A binder for this site on Coprothermobacter nicotinamidase must accommodate acidic and basic side chains, aromatic rings and loop backbone, spread across helices and loops. The starting design is a 90-residue minibinder that meets this mixed surface with two helices and an N-terminal loop. All structures and binding outcomes here are predicted, not measured.

Target sequence: MIDFQPTDGLIVVDIQRDFCPGGTLAVPQGDEIIDVVNRIIKKAEEAGSVIVYTRDWHPENHLSFKAYGGIWPPHCVQWTPGAEFHPQLYLSEKGIILDKGTHPEFEAYSGFQGTGLHQIFKDRGVNRVFVVGLATDYCVKETAVDALRYRYETFVVADAVKGVNVNPDDSQKALQHIEDMGGKVILSQELLP

Starting binder, the first running best: QPEELTEEEEAEFEFRYLRETFQNEFNLLLERIEEDESLAPFFERRIAAVDEFMAGLDPERRAILLRDRREYERRFRRLRRRLRRRRRRR

This is the structural model for those sequences.
């Protein structure tokens, strides 16, 4: 059983309309994690943990889009409904929202890339981080890897993440990679009684 | 208890990450141009972004990224020559 502390950071990665069923780059069953993510957010909130929500926030000409040399359909375009957080996601009033991937020529899968997340965590005395959200094999993986590179004790909550799985084993490979780097893959039951 | 990175270690990690990100973006773009020549003009946009981020670096890191930039240009020129030869055979 792991109890959230004020020195913990919870990173809720990219739970946005475009990444959920009905969106332009939907993670299959991506919305299924939202109930458990909400419970984790509320638990962290009660404990005074730092809560961060990342979102892709792309200009319409972002390099990640097929028409501009990337591999993805247009998604999470600034000021469009697709970039909004999923309506069922619990947004803590103390939560910090960080936009990523805002430069048209720079890809930012990680919530640490160009967002100031590391400085926010340092200022708040965070030394342990928990990662939930979408997608296990992309932004979740890259965010967790960066947390480990910055030397945070890092947890990924396996039943609070969901993968794209362009190749069928991509999610499992991502979680294995995080463990190989010293990260810990846990289930939500370790956080929720 | 994990040890914190020093400021210099943070700067070095962030610089290596910047290089890796550009390398991946150029690798992908060159692969996409090989599949679809109409994407070739985006090479200049990517180069301009390298120049933009170089401006914020200390001289040593700027020199490293400048070498990377020259290599991306060499790779692009080789690709363009290859694509011209392929067109003449059609």
């Amino acid at each position: 059983m792991i109890d959230f502390q004020p020195t913990d950071g919870l990173i809720v990665v990219d739970i946005q309309r475009d990444f959920c069923p009905g969106g332009t780059l939907a993670v299959p069953q991506g919305d299924e994690i939202i109930d458990v993510v909400n419970r984790i957010i509320k638990k962290a909130e009660e404990a005074g943990s730092v809560i961060v929500y990342t979102r892709d926030w792309h200009p319409e000409n972002h390099l990640s889009f097929k028409a501009y040399g990337g591999i993805w359909p247009p998604h999470c375009v600034q000021w469009t409904p697709g970039a909004e957080f999923h309506p069922q996601l619990y947004l803590s009033e103390k939560g910090i929202i960080l936009d990523k991937g805002t430069h048209p020529e720079f890809e930012a899968y990680s919530g640490f890339q160009g967002t100031g997340l590391h400085q926010i965590f340092k200022d708040r005395g965070v030394n342990r981080v928990f990662v939930v959200g979408l997608a296990t094999d992309y932004c979740v993986k890259e965010t967790a890897v960066d947390a480990l590179r910055y030397r945070y004790e890092t947890f990924v909550v396996a039943d609070a993440v969901k993968g794209v799985n362009v190749n069928p084993d991509d999610s499992q490979k991502a979680l294995q990679h995080i463990e190989d780097m010293g990260g810990k893959v846990i289930l939500s039951q370790e956080l929720l009684p | 208890q994990p040890e914190e990175l020093t400021e210099e270690e943070e700067a070095e990690f962030e610089f290596r990450y910047l290089r890796e990100t550009f390398q991946n973006e150029f690798n992908l773009l060159l692969e996409r141009i090989e599949e679809d020549e109409s994407l070739a003009p985006f090479f200049e946009r990517r180069i301009a972004a390298v120049d933009e981020f170089m401006a914020g670096l200390d001289p040593e890191r700027r020199a490293i990224l400048l070498r990377d930039r020259r290599e991306y240009e060499r790779r692009f020129r080789r690709l363009r020559r290859r694509l011209r030869r392929r067109r003449r055979r059609r």

## Candidate 1: L5F+F22Y

Binder Leu5 rests against target Tyr150 and Arg151, and binder Phe22 against target Phe106. With L5F+F22Y, predicted binding falls sharply relative to the running best. Phe5 keeps the same partners, but Tyr22 only grazes target Glu105, and binder Glu52 and Phe53 lose their target contacts. Disrupted packing around Phe106 may be responsible.

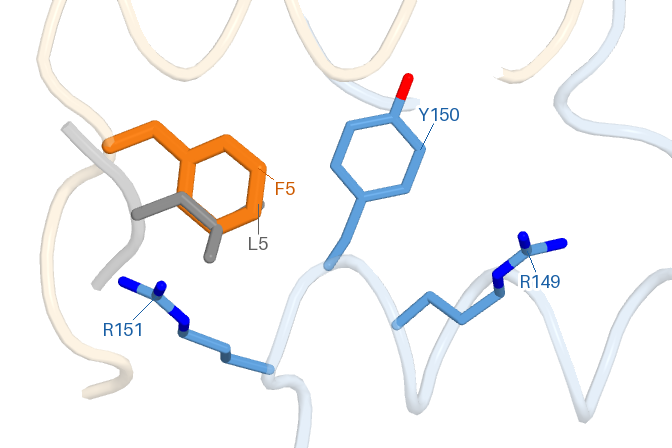
L5F beside target Arg149, Tyr150 and Arg151, with the old side chain gray, the new one orange and target residues blue. The close-ups each come from a single predicted structure, whose polar contacts are dashed; some don't hold up in repeat predictions, and the text doesn't count them.

## Candidate 2: R32N+R46H

Binder Arg32 hydrogen-bonds to the backbone of target Lys66 and Gly70. Binder Arg46 contacts target Leu63, the Tyr68 backbone and, through a salt bridge, Glu105. Once R32N+R46H is made, the modelled interaction is severely undermined. Asn32 bonds to the Gly69 backbone instead, while His46 keeps Leu63 and a hydrogen bond to Glu105. Reduced reach and charge may contribute.

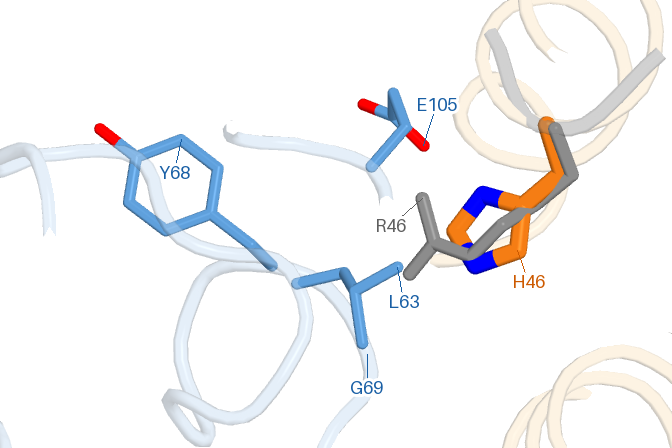
R46H with target Leu63, Tyr68, Gly69 and Glu105.

## Candidate 3: E9D+T21L

Binder Glu9 brushes target Arg151, and binder Thr21 lies against target Phe106. The E9D+T21L variant is predicted to be a much weaker binder than the running best. Asp9 has no lasting contact, and Leu21 meets target Glu107. Binder Tyr17 loses its hydrogen bonds to target Gln113 and Asp146, perhaps because the bulkier leucine, one turn away, shifts the helix.

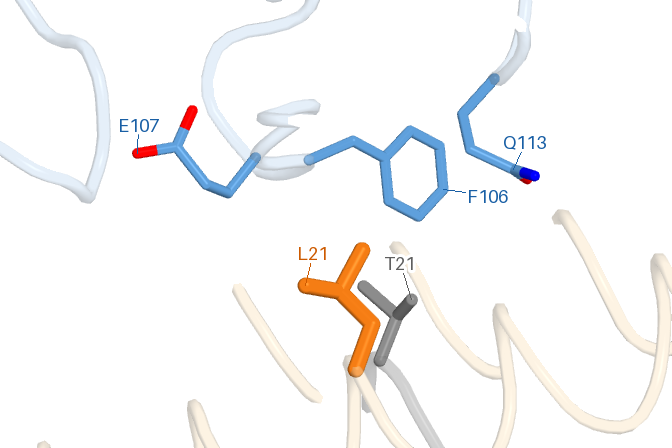
T21L with target Phe106, Glu107 and Gln113.

## Candidate 4: Y17R+F53Y

Binder Tyr17 hydrogen-bonds to target Gln113 and Asp146, and binder Phe53 contacts target His103 and Phe106. Adding Y17R+F53Y should make binding tighter, and this becomes the running best. Arg17 forms salt bridges with target Glu142 and Asp146, Tyr53 retains Phe106, and binder Glu20 now pairs with target Arg149. Matching the acidic patch plausibly outweighs the repulsion between Arg17 and Arg149, although neither substitution is tested alone.

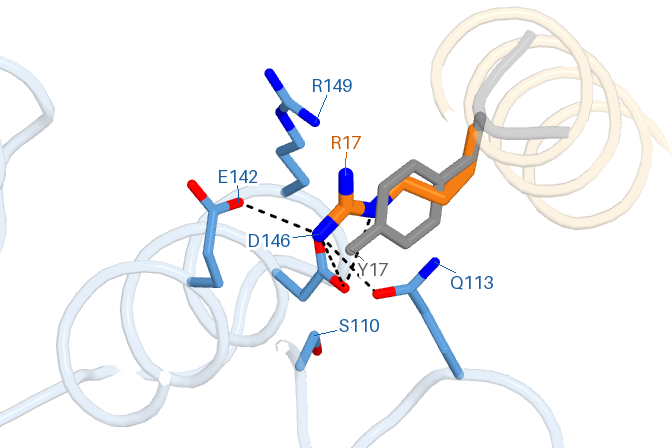
Y17R with target Ser110, Gln113, Glu142, Asp146 and Arg149.

## Candidate 5: E10D+R32W

Binder Glu10 hydrogen-bonds to target His118 and pairs with Lys122, while binder Arg32 holds the backbone of target Lys66 and Gly70. The complex bearing E10D+R32W is likely far looser than with the running best. No reliable binding arrangement emerges, so new contacts cannot be assigned. Aspartate may be too short, and tryptophan may fit the loop poorly.

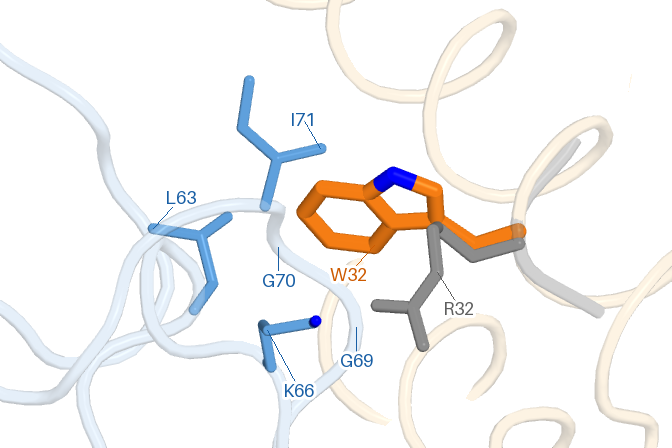
R32W, laid onto the earlier design's pose, with target Leu63, Lys66, Gly69, Gly70 and Ile71.

## Candidate 6: E4D+F13I

Binder Glu4 grazes target Arg151, and binder Phe13 covers target Asp146, Arg149 and Tyr150. With E4D+F13I, predicted binding rises, giving a new running best. Asp4 remains marginal, and Ile13 keeps Arg149 and Tyr150. Binder Pro2 gains target Asn127 and binder Arg16 settles against Arg149, while binder Glu14 loses its hydrogen bond to Tyr150. The smaller isoleucine may seat the helix better, but its contribution is not isolated.

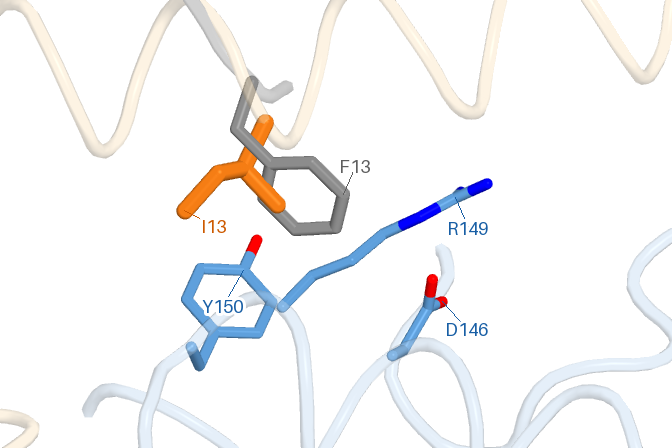
F13I with target Asp146, Arg149 and Tyr150.

## Candidate 7: I13W+R46M

Binder Ile13 contacts target Arg149 and Tyr150, and binder Arg46 engages target Leu63, Tyr68 and Glu105. Once I13W+R46M is made, the computed interaction is greatly weakened. Trp13 also reaches Asp146, and Met46 keeps only packing contacts with Leu63 and Glu105. Binder Pro2 leaves target Asn127 and Tyr152, and binder Glu9 loses its salt bridge to Arg151, suggesting that the large ring displaces the binder's N-terminal end.

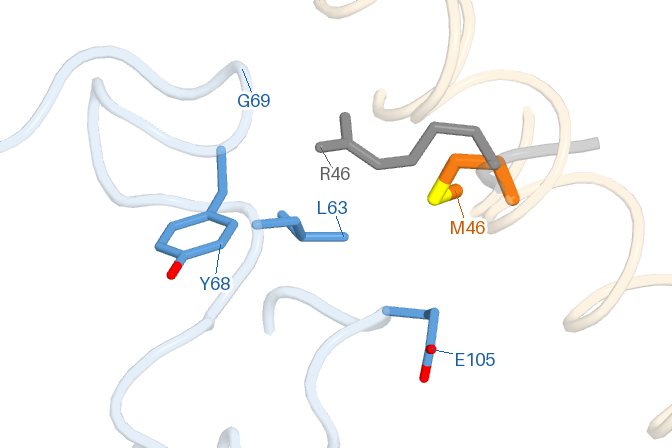
R46M with target Leu63, Tyr68, Gly69 and Glu105.

## Candidate 8: N24R+E25S

Binder Asn24 has no persistent target contact, and binder Glu25 lies against target Leu63 and Glu107. The N24R+E25S variant is predicted to bind about as well as the running best, which stands. Arg24 forms a salt bridge with Glu107, whereas Ser25 scarcely reaches Leu63. The added ion pair may offset the lost packing, or both may matter little.

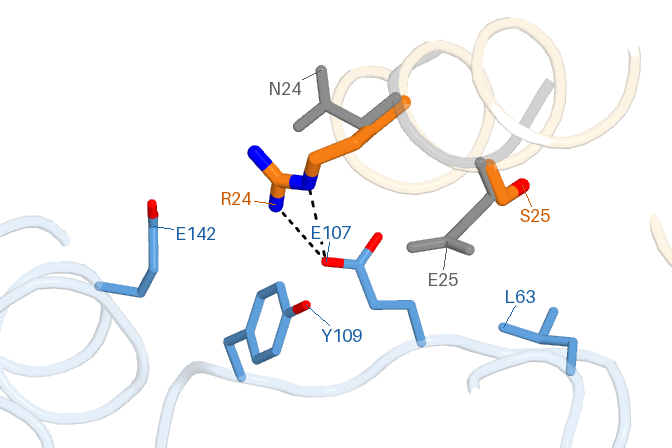
N24R and E25S with target Leu63, Glu107, Tyr109 and Glu142.

## Candidate 9: P2D+E20Y

Binder Pro2 nestles against target Asn127, Arg151 and Tyr152, and binder Glu20 pairs with target Arg149. Adding P2D+E20Y should make binding weaker. Asp2 makes no stable contact, and Tyr20 only skims target Glu142. Losing either the proline packing or the counter-charge to Arg149 could explain the decline.

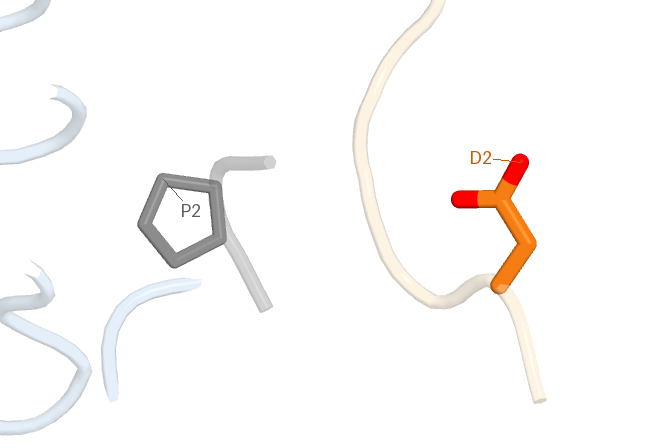
P2D, with the old binder laid onto the new pose and no target residue close enough to draw.

## Candidate 10: R17N+L39I

Binder Arg17 bridges target Glu142 and Asp146, and binder Leu39 touches target Gly69. The complex bearing R17N+L39I is likely looser than with the running best. Asn17 hydrogen-bonds to Asp146 and Arg149, and Ile39 largely withdraws from Gly69. As with the original tyrosine, neutral hydrogen bonding at position 17 appears to suit this acidic patch less well than a positive charge.

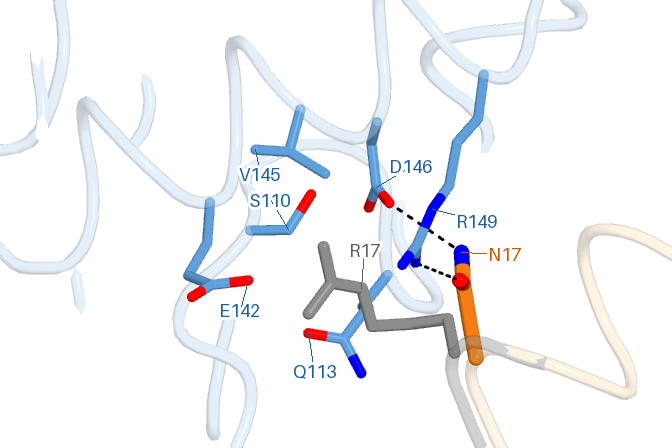
R17N with target Ser110, Gln113, Glu142, Val145, Asp146 and Arg149.

## Candidate 11: E10Q+Y53H

Binder Glu10 engages target His118 and Lys122, and binder Tyr53 leans on target Phe106. With E10Q+Y53H, predicted binding is essentially level, and the running best is retained. Gln10 hydrogen-bonds to both partners, and His53 preserves the Phe106 contact. Length and hydrogen bonding thus seem more important than charge at position 10.

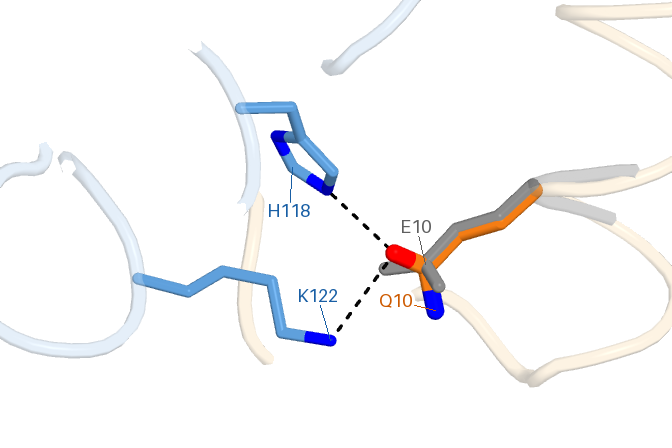
E10Q with target His118 and Lys122.

## Candidate 12: E25G+R46I

Binder Glu25 contacts target Leu63 and Glu107, and binder Arg46 contacts target Leu63, Tyr68 and Glu105. Once E25G+R46I is made, the modelled interaction is roughly preserved, and the running best stays. Neither new residue holds a target contact, although binder Arg45 gains a hydrogen bond to the backbone of target Asn61. Arg46 appears dispensable here, which cautions against blaming position 46 for the losses in candidates 2 and 7.

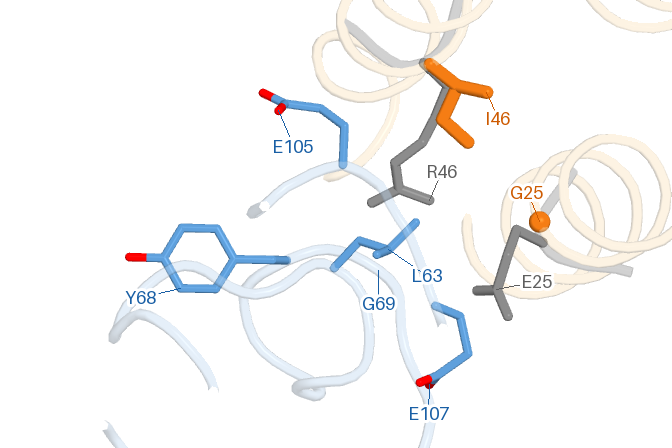
E25G and R46I with target Leu63, Tyr68, Gly69, Glu105 and Glu107.

## Candidate 13: E10A+R32Y

Binder Glu10 bonds to target His118 and Lys122, and binder Arg32 to the backbone of target Lys66 and Gly70. The E10A+R32Y variant is predicted to be a weaker binder than the running best. Ala10 only brushes His118 and Tyr150, while Tyr32 lies against Gly70 and Ile71. Both positions give up hydrogen bonds, which the new packing apparently cannot replace.

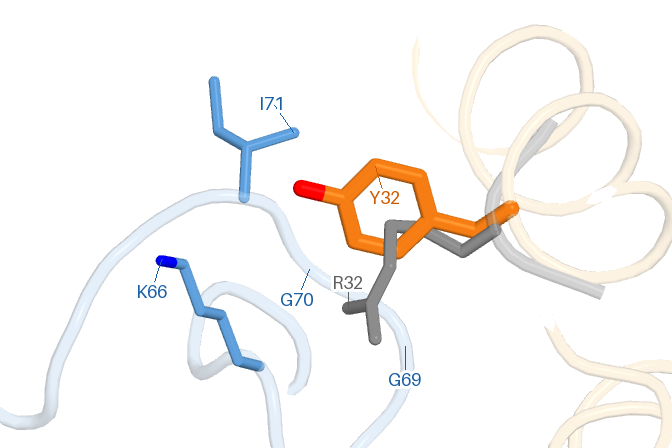
R32Y with target Lys66, Gly69, Gly70 and Ile71.

## Candidate 14: L5H+E10L

Binder Leu5 sits against target Tyr150 and Arg151, and binder Glu10 reaches target His118 and Lys122. Adding L5H+E10L should make binding much weaker. His5 keeps its neighbors and adds a hydrogen bond to the Tyr150 backbone, but Leu10 abandons His118 and Lys122 for Tyr150. Those lost polar contacts are a plausible cause, though a ring at position 5 also accompanies the drop in candidate 1.

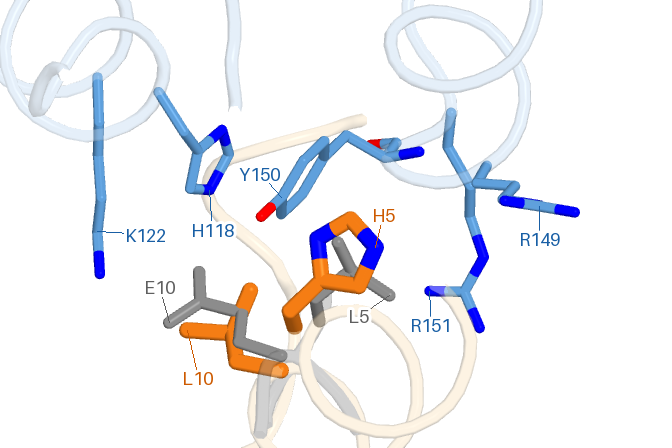
L5H and E10L with target His118, Lys122, Arg149, Tyr150 and Arg151.

## Candidate 15: I13M+R46K

Binder Ile13 rests on target Arg149 and Tyr150, and binder Arg46 spans target Leu63, Tyr68 and Glu105. The complex bearing I13M+R46K is likely looser than with the running best. Met13 keeps the same partners, and Lys46 bonds only to the Glu105 backbone. Binder Glu9 and Arg16 lose target Arg151 and Arg149, respectively. Since position 46 tolerates isoleucine, altered seating around Met13 may be the cause.

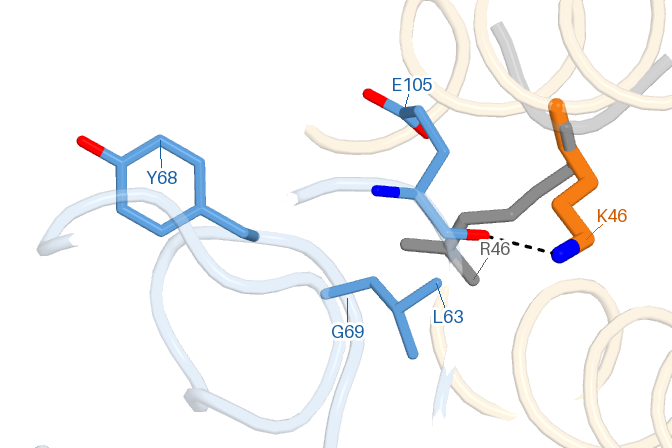
R46K with target Leu63, Tyr68, Gly69 and Glu105.

## What the predictions favor

The best design overall is candidate 6, which carries E4D+F13I+Y17R+F53Y and is predicted to bind better than the start, with a confidently modelled interface.

Final sequence: QPEDLTEEEEAEIEFRRLRETFQNEFNLLLERIEEDESLAPFFERRIAAVDEYMAGLDPERRAILLRDRREYERRFRRLRRRLRRRRRRR

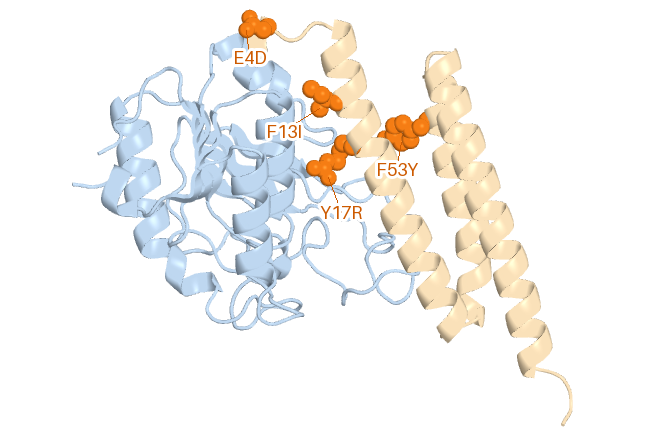
The whole final complex, with the target pale blue, the binder pale orange and side chains that differ from the start as orange spheres.

Because substitutions come in pairs, preferences at single positions remain inferences. Along the binder's first helix, the predictions favor arginine at 17 for target Glu142 and Asp146, compact isoleucine at 13 against Arg149 and Tyr150, and glutamate or glutamine at 10 for His118 and Lys122. They also favor keeping Glu20 opposite target Arg149, Arg32 on the backbone of Lys66 and Gly70, Phe22 against Phe106, and Pro2 and Leu5 beside Arg151. Binder positions 24, 25, 46 and 53 appear more tolerant.

The changes to avoid, on these predictions, are short or nonpolar side chains at 10, neutral ones at 17, tryptophan or methionine at 13, leucine at 21, and rings at 5 or 32.